Substitutions in a minibinder against UPF0102 protein GX138_04760

The target is UPF0102 protein GX138_04760 from a Bacillota bacterium.

Target sequence: MKDRKSLGRYGENEAINYLENNDYIIRERNFLTPMGEIDIIAEKNNEIVFVEVKARSSFAYGEAYLSVGAKKKQKYRLMALFYIQNKFYQEPAYRFDIISILLDKRKERVVSLDHYKNAYV

Starting binder sequence: MSVLRKFLAEFRQFIAYLRKTKRKAKPGTPTFLNTRLFEDEDGKKYRQDQEALDFTDKDGKKKRRYRATLYDNKTNEVLDELEEDEDLDDQ

This is the structural model for those sequences.
Amino acid sequence: MKDRKSLGRYGENEAINYLENNDYIIRERNFLTPMGEIDIIAEKNNEIVFVEVKARSSFAYGEAYLSVGAKKKQKYRLMALFYIQNKFYQEPAYRFDIISILLDKRKERVVSLDHYKNAYV
Amino acid sequence: MSVLRKFLAEFRQFIAYLRKTKRKAKPGTPTFLNTRLFEDEDGKKYRQDQEALDFTDKDGKKKRRYRATLYDNKTNEVLDELEEDEDLDDQ
């Protein structure tokens, strides 16, 4: 990638377009917590959806980020709870998704987008 | 290469990935759900929805069902569907 920061924002914009086209409501972008940053917070069907956006290098399934250990799962739970405790009186239903984007070799357009629902099951 | 051959190849890769991962879920709850958007050589846009579901059959054998649906992403027309069951107890 020529410019990872610029391509990262492009990937996040494409993920947001995808989510909005699939009836998700975007609540937050780049939401900062003491434990890290949540790329996208969305809502659909009375469920809060925390989304991480990743770039991938091929059409293959099984990128390392889909194999999340217990430590990283706990980190994501803490980030979600930080958001929820500040926004909701009662804890809503929530889940974690990953959107993985493949750019063409010139890094100028999205060739493929994967949406992994409930990635931390 | 035809989109249907690509669809089958993607389905096989999905199954191969899940065989390696040891992901666990409660029976009746999807072990994996994903949507893949992609284009063919002419720029036509497709959507592939895939899932894996673990269950116990009536004989008490543990199984995994893989399903995939291919859509024209512009029209939402279903272009093809694939399903495959796998015995979990034998391996």

All structures and effects described here come from computational prediction, and none is measured in a laboratory.

1. Arg23Leu, Leu33Ile, Asn34Tyr and Leu37Val give a design predicted to bind worse than the starting binder, which remains the template, meaning the best design so far. In the template, loop residue Arg23 hydrogen-bonds to the backbone of target Ala119. Along the binder's first strand, Leu33 rests against target Lys117, Asn34 against target Tyr116, and Leu37 against target Tyr18 and Leu113. The new design cannot be placed reliably on the target, and no single substitution can be blamed.

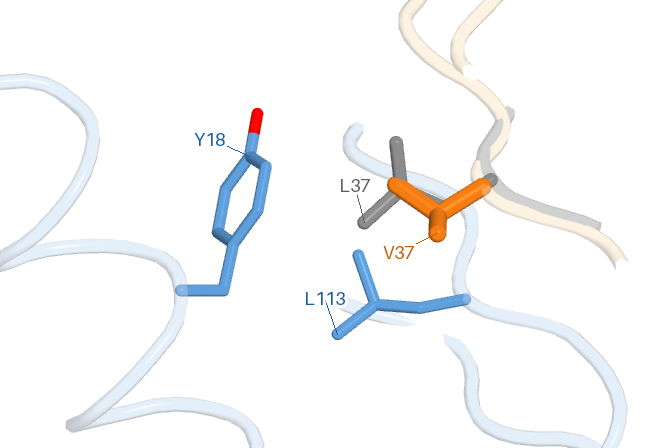
Leu37Val beside target Tyr18 and Leu113, with the old side chain in gray, the new one in orange and target residues in blue. Only one of the repeated predictions is pictured each time, with dashes for its possible hydrogen bonds; some don't hold up in repeat predictions, and the text doesn't count them.

2. Arg36Lys, alone in the first strand, is predicted to be strongly deleterious. Binder Arg36 forms a salt bridge with target Asp114, hydrogen-bonds to the backbone of target Phe59, and lies against both residues and target Tyr61, despite the like charge of target Arg56 nearby. Lysine keeps the positive charge but yields no dependable pose. This suggests that arginine's reach and its flat guanidinium group, with several hydrogen-bond donors, matter beyond charge.

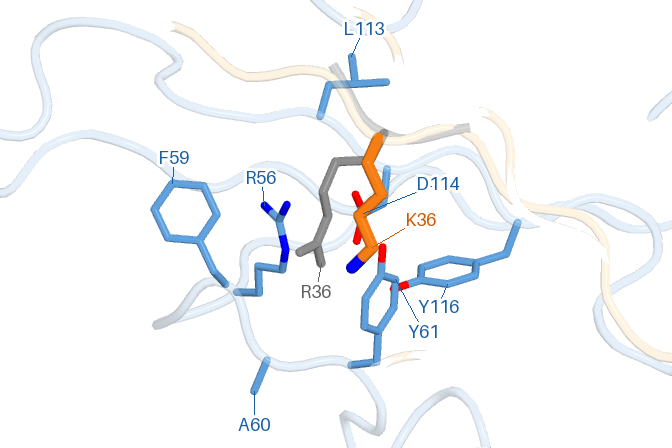
Arg36Lys, superimposed on the template's pose, near target Arg56, Phe59, Tyr61 and Asp114.

3. Phe32Leu, also in the first strand, is predicted to be neutral and is not kept. The phenylalanine lies against target Tyr116, whereas the leucine meets target Lys117. Binder Arg23 gains a hydrogen bond to the backbone of target Lys117, and binder Asn34 gains one to target Tyr61, while binder Leu33 and Arg36 lose their respective packing against those two residues. The gains and losses may roughly cancel.

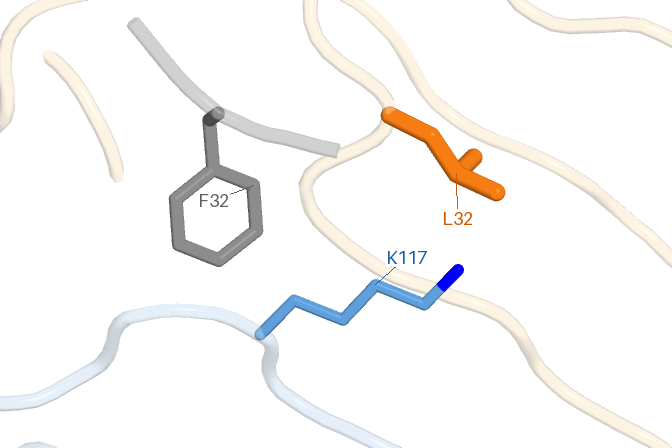
Phe32Leu beside target Lys117, with the template superimposed on the new pose.

4. With Leu33Phe, Arg36Met and Glu39Asp, the design is predicted to bind far worse. The template's first strand makes two salt bridges, from Arg36 to target Asp114 and from Glu39 to target Arg109. Uncharged methionine cannot form the first, and the shorter aspartate may strain the second, while phenylalanine adds bulk where the binder meets target Lys117. The modelled pose is too uncertain to confirm these effects.

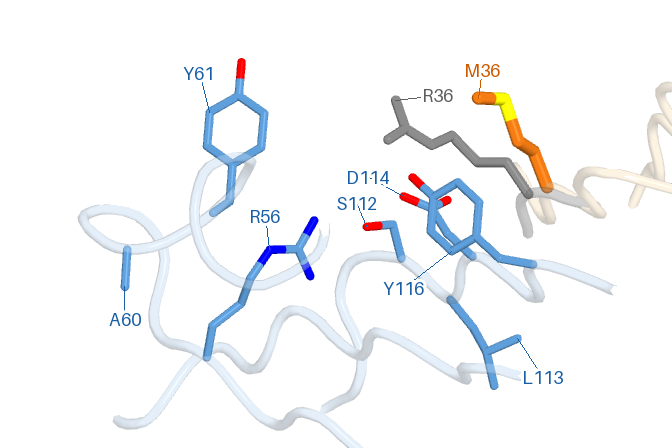
Arg36Met among target Arg56, Tyr61, Asp114 and Tyr116.

5. The combination of Glu10Lys, Phe32Tyr, Thr35Ser and Leu37Asn is predicted to be strongly deleterious, and no clear pose emerges. Binder Glu10, in the first helix, only grazes target Tyr61, and binder Thr35 bonds to target His115 through backbone atoms that serine also has. A plausible cost is the polar asparagine replacing a leucine that sits against target Tyr18 and Leu113, although this substitution is not tested alone.

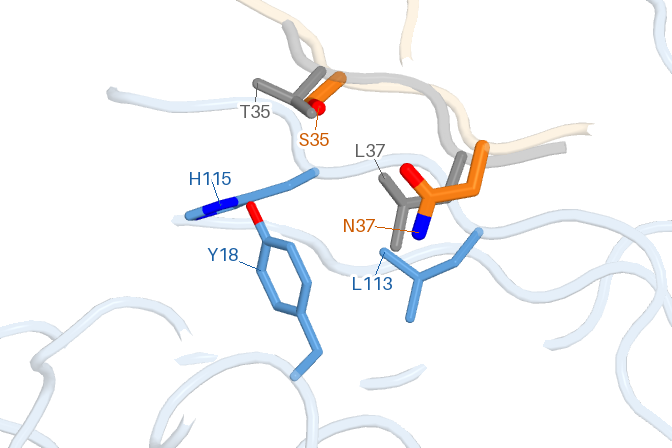
Leu37Asn and Thr35Ser, superimposed on the template's pose, with target Tyr18, Leu113 and His115.

6. A design carrying Gln13Glu, Lys24Arg, Leu37Phe and Glu39Asp is predicted to bind worse. The binder's helical Gln13 lies against target Tyr61, while Lys24, in a loop, hardly reaches target Val121. A charge beside the tyrosine, a rigid ring in place of Leu37 or a shorter reach toward target Arg109 could each be responsible. The new contacts cannot be assigned with confidence.

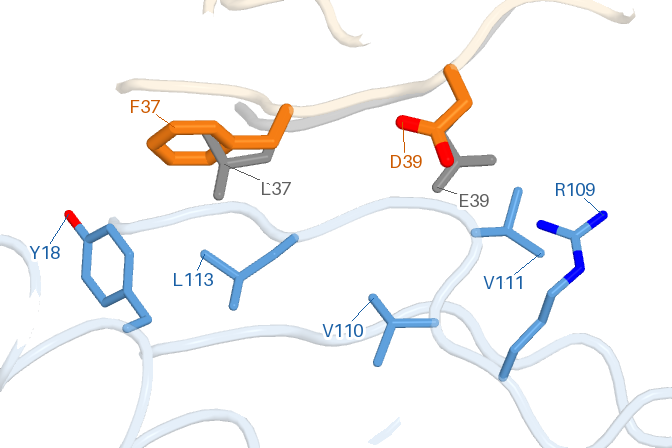
Leu37Phe and Glu39Asp with target Tyr18, Arg109, Val111 and Leu113.

7. Together, Gln13Met, Ala25Glu, Leu33Ser and Arg36Met are predicted to be deleterious, leaving the binder's placement uncertain. Its loop residue Ala25 has no persistent target contact to lose. Serine could preserve the backbone bond from binder position 33 to target Lys117, but offers little of leucine's packing surface. Methionine again removes the charge that pairs with target Asp114, which probably contributes.

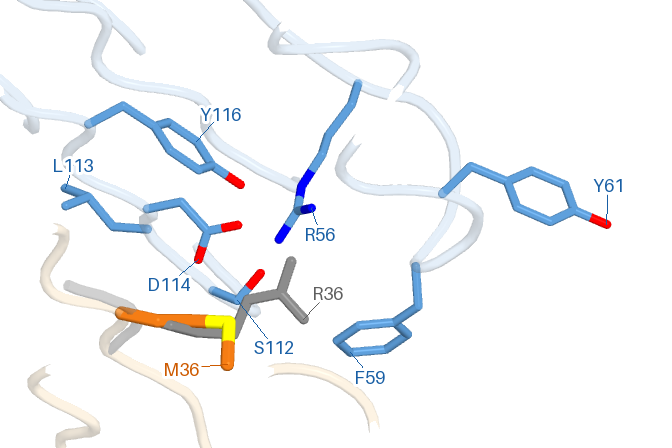
Arg36Met near target Arg56, Phe59, Tyr61 and Asp114.

8. Arg36Phe on its own is predicted to make the design bind far worse. An aromatic ring might seem suited to the neighborhood of target Phe59 and Tyr61, but no reliable complex results. Phenylalanine can supply neither arginine's salt bridge nor its side-chain hydrogen bonds, so nonpolar bulk appears insufficient here.

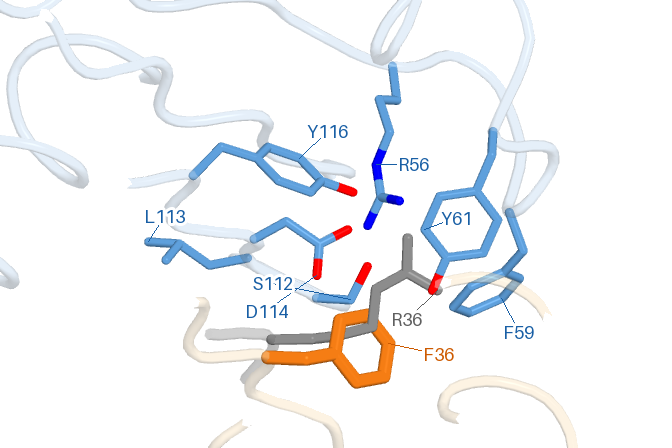
Arg36Phe among target Phe59, Tyr61, Asp114 and Tyr116.

9. Worse binding is predicted for Arg36His, again with an ill-defined pose. Histidine can form hydrogen bonds, but it is shorter than arginine and mostly uncharged at neutral pH. Taken with lysine and phenylalanine, it suggests that this position needs length, charge and hydrogen-bonding geometry together to engage target Asp114.

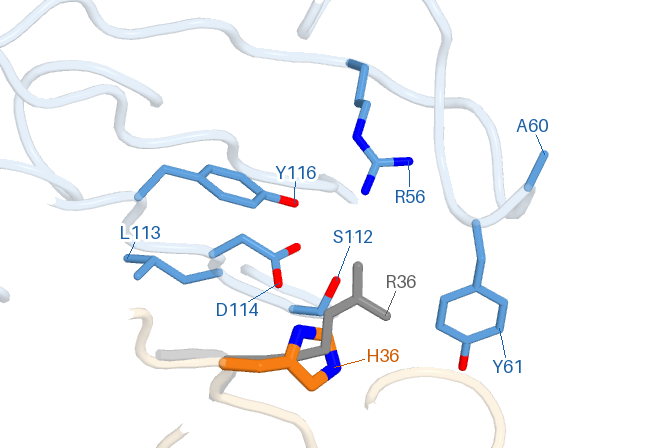
Arg36His near target Arg56, Tyr61 and Asp114.

10. Gln13Phe, Thr35His, Arg36Val and Leu37Val are jointly predicted to be strongly deleterious. Valine generally favors strands, but here it removes the salt bridge to target Asp114 and shortens the side chain facing target Tyr18 and Leu113. The other two substitutions put rings where the template meets target Tyr61 and His115. No trustworthy pose is available, though the single substitutions make the missing arginine a likely cause.

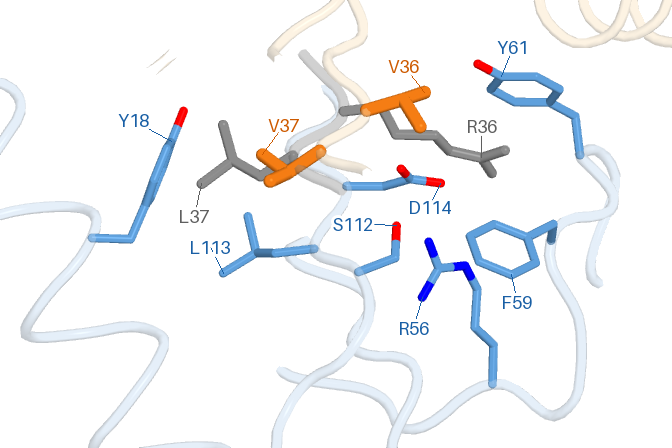
Arg36Val and Leu37Val, superimposed on the template's pose, with target Tyr18, Tyr61, Leu113 and Asp114.

11. The design with Arg23Ile, Asn34Met and Arg36Ile is predicted to bind far worse, and it has no settled placement. Three polar binder side chains become hydrophobic. Methionine might still lie against target Tyr116 as asparagine does, but the isoleucine side chains cannot hydrogen-bond to target Ala119 or pair with target Asp114. The loss of Arg36 may again explain much of the result.

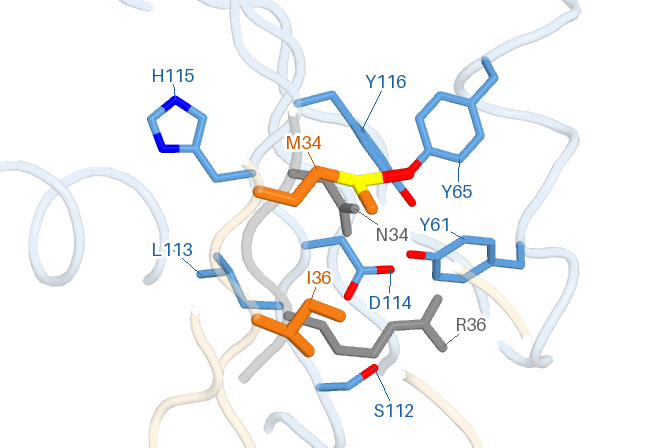
Arg36Ile and Asn34Met with target Tyr61, Tyr65, Asp114 and Tyr116.

12. Phe32Ser is predicted to leave binding about the same, so the starting binder remains the template. The small serine gives up phenylalanine's contact with target Tyr116 and finds no lasting replacement. Binder Arg36 also loses its hydrogen bond to the backbone of target Phe59. Neither interaction therefore seems essential.

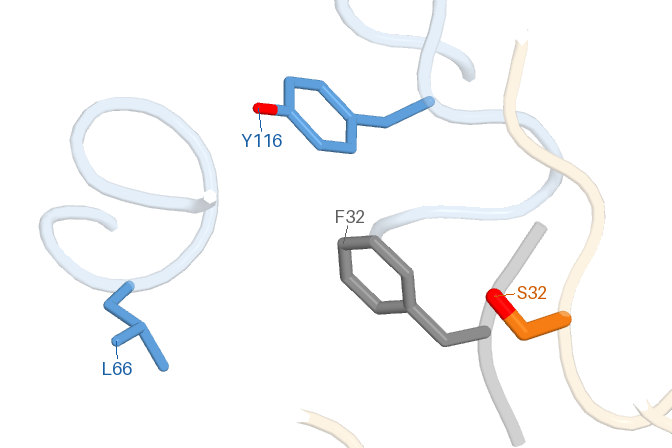
Phe32Ser beside target Leu66 and Tyr116.

13. With Phe32Leu, Asn34His and Phe38Ser, all in the first strand, the design is predicted to bind far better and becomes the template. Where Asn34 only rests against target Tyr116, His34 packs against both target Tyr116 and Asp114 and hydrogen-bonds to the latter. Binder Leu32 trades target Tyr116 for Lys117, and Ser38, like the phenylalanine before it, only brushes target Val111 and Ser112. As the pose shifts, binder Arg36 leaves the like charge of target Arg56 and loses its bond to target Phe59. Binder Leu33 loses its packing against target Lys117, and binder Glu10 nears the like charge of target Asp114. Histidine's polar ring plausibly suits a site that is both acidic and aromatic, but only Phe32Leu has been tested alone, so the credit stays with the combination.

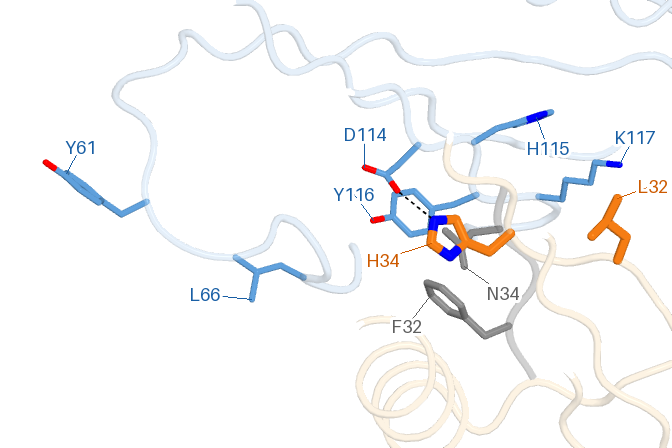
Asn34His and Phe32Leu with target Asp114, Tyr116 and Lys117.

14. On this template, Gln13Glu, Thr21Asn, His34Gln and Leu37Phe are predicted to be strongly deleterious, with no dependable pose. The binder's helical Gln13 and Thr21 only skim target Glu63 and Ser67, respectively, though a glutamate at 13 could be repelled by the former. Glutamine removes the ring lying against target Asp114 and Tyr116, and phenylalanine may fit poorly against target Tyr18. Gln13Glu and Leu37Phe also occur together in design 6, so their effects remain entangled.

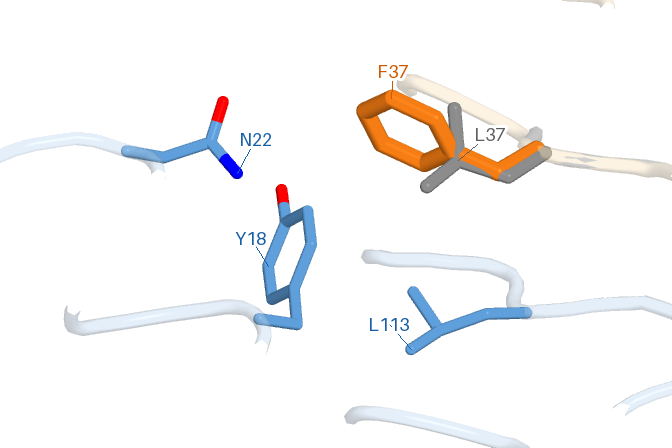
Leu37Phe near target Tyr18, Asn22 and Leu113.

15. Leu18Glu, Thr35Val, Glu39Val and Glu83Val are predicted to be beneficial as a set, and all four enter the template. Binder Val35 keeps threonine's backbone bond to target His115. At binder position 39, the salt bridge to target Arg109 gives way to a backbone hydrogen bond with target Val111, lengthening the pairing between the strands. Valine's preference for extended conformations may help. Binder positions 18, in the first helix, and 83, in the fourth strand, make no regular target contact before or after, so contacts cannot explain any part they play.

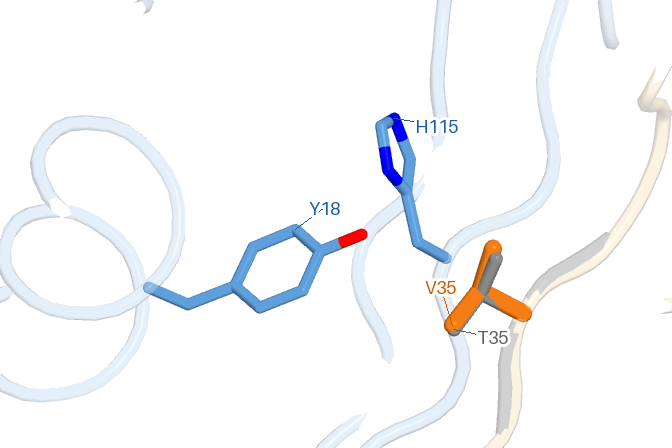
Thr35Val beside target Tyr18 and His115.

16. Thr21Leu, in the first helix, gives a design that is predicted to bind better and is carried forward as the template. The threonine has no consistent target partner in the preceding design, whereas leucine reaches target Val121. Since this is the only substitution, the new hydrophobic contact is the likely reason, apparently outweighing a lost hydrogen bond from binder Arg23 to the backbone of target Lys117.

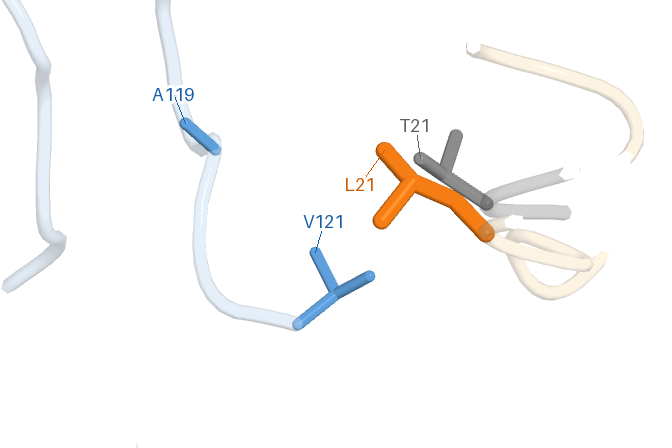
Thr21Leu beside target Ala119 and Val121.

17. Far worse binding is predicted for Arg23His, Val35Tyr and Arg36Leu, and the template stands. Its Arg23 hydrogen-bonds to the backbone of target Asn118, its Val35 pairs with target His115, and its Arg36 still forms the salt bridge with target Asp114. The new pose is unresolved. Histidine may fall short and tyrosine may crowd the strand, while losing the salt bridge is a probable cost, as in earlier designs.

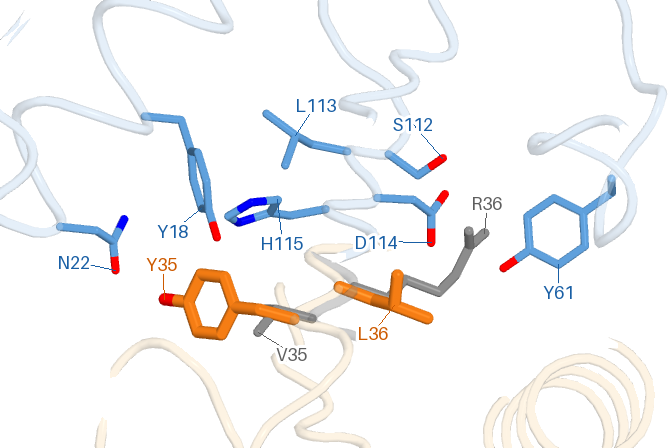
Val35Tyr and Arg36Leu, superimposed on the template's pose, with target Tyr18, Tyr61, Asp114 and His115.

The best overall is design 16, which has a confidently modelled interface and is predicted to bind far better than the starting binder. It carries Leu18Glu, Thr21Leu, Phe32Leu, Asn34His, Thr35Val, Phe38Ser, Glu39Val and Glu83Val.

Final binder sequence: MSVLRKFLAEFRQFIAYERKLKRKAKPGTPTLLHVRLSVDEDGKKYRQDQEALDFTDKDGKKKRRYRATLYDNKTNEVLDELVEDEDLDDQ

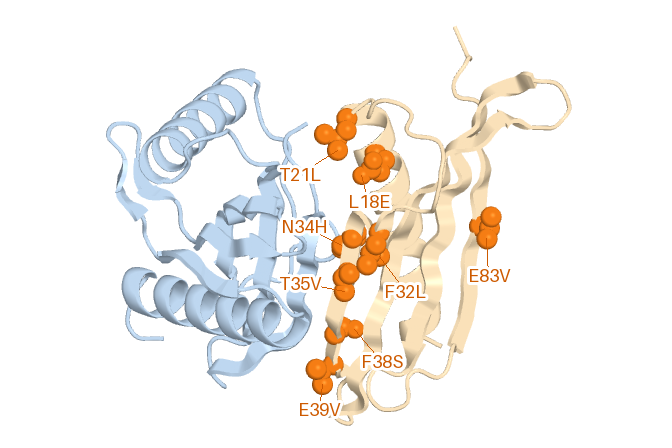
The whole final complex, with the target in pale blue, the binder in pale orange and side chains that differ from the start as orange spheres.

The predictions favor a binder that pairs a strand with the target's own, through backbone hydrogen bonds from binder Leu33, Val35, Leu37 and Val39 to target Lys117, His115, Leu113 and Val111, respectively. The clearest side-chain preference is arginine at binder position 36, opposite target Asp114. Histidine at 34 against target Asp114 and Tyr116, leucine at 37 against target Tyr18, and valines at 35 and 39 are also favored, though only on the evidence of combined substitutions.

Beside this strand, the predictions favor a hydrophobic leucine at binder position 21 to reach target Val121. The same helix sets Lys6 against target Tyr61 and Tyr17 against target Tyr65, while binder Gln13, Tyr17 and Arg23 hydrogen-bond to the target backbone at Gly62, Ala119 and Asn118. Binder position 32 tolerates phenylalanine, leucine or serine. The main change to avoid is replacing Arg36, even with lysine. Replacing Leu37 with valine, asparagine or phenylalanine also warrants caution, since every design that does so, always alongside other substitutions, is predicted to bind worse.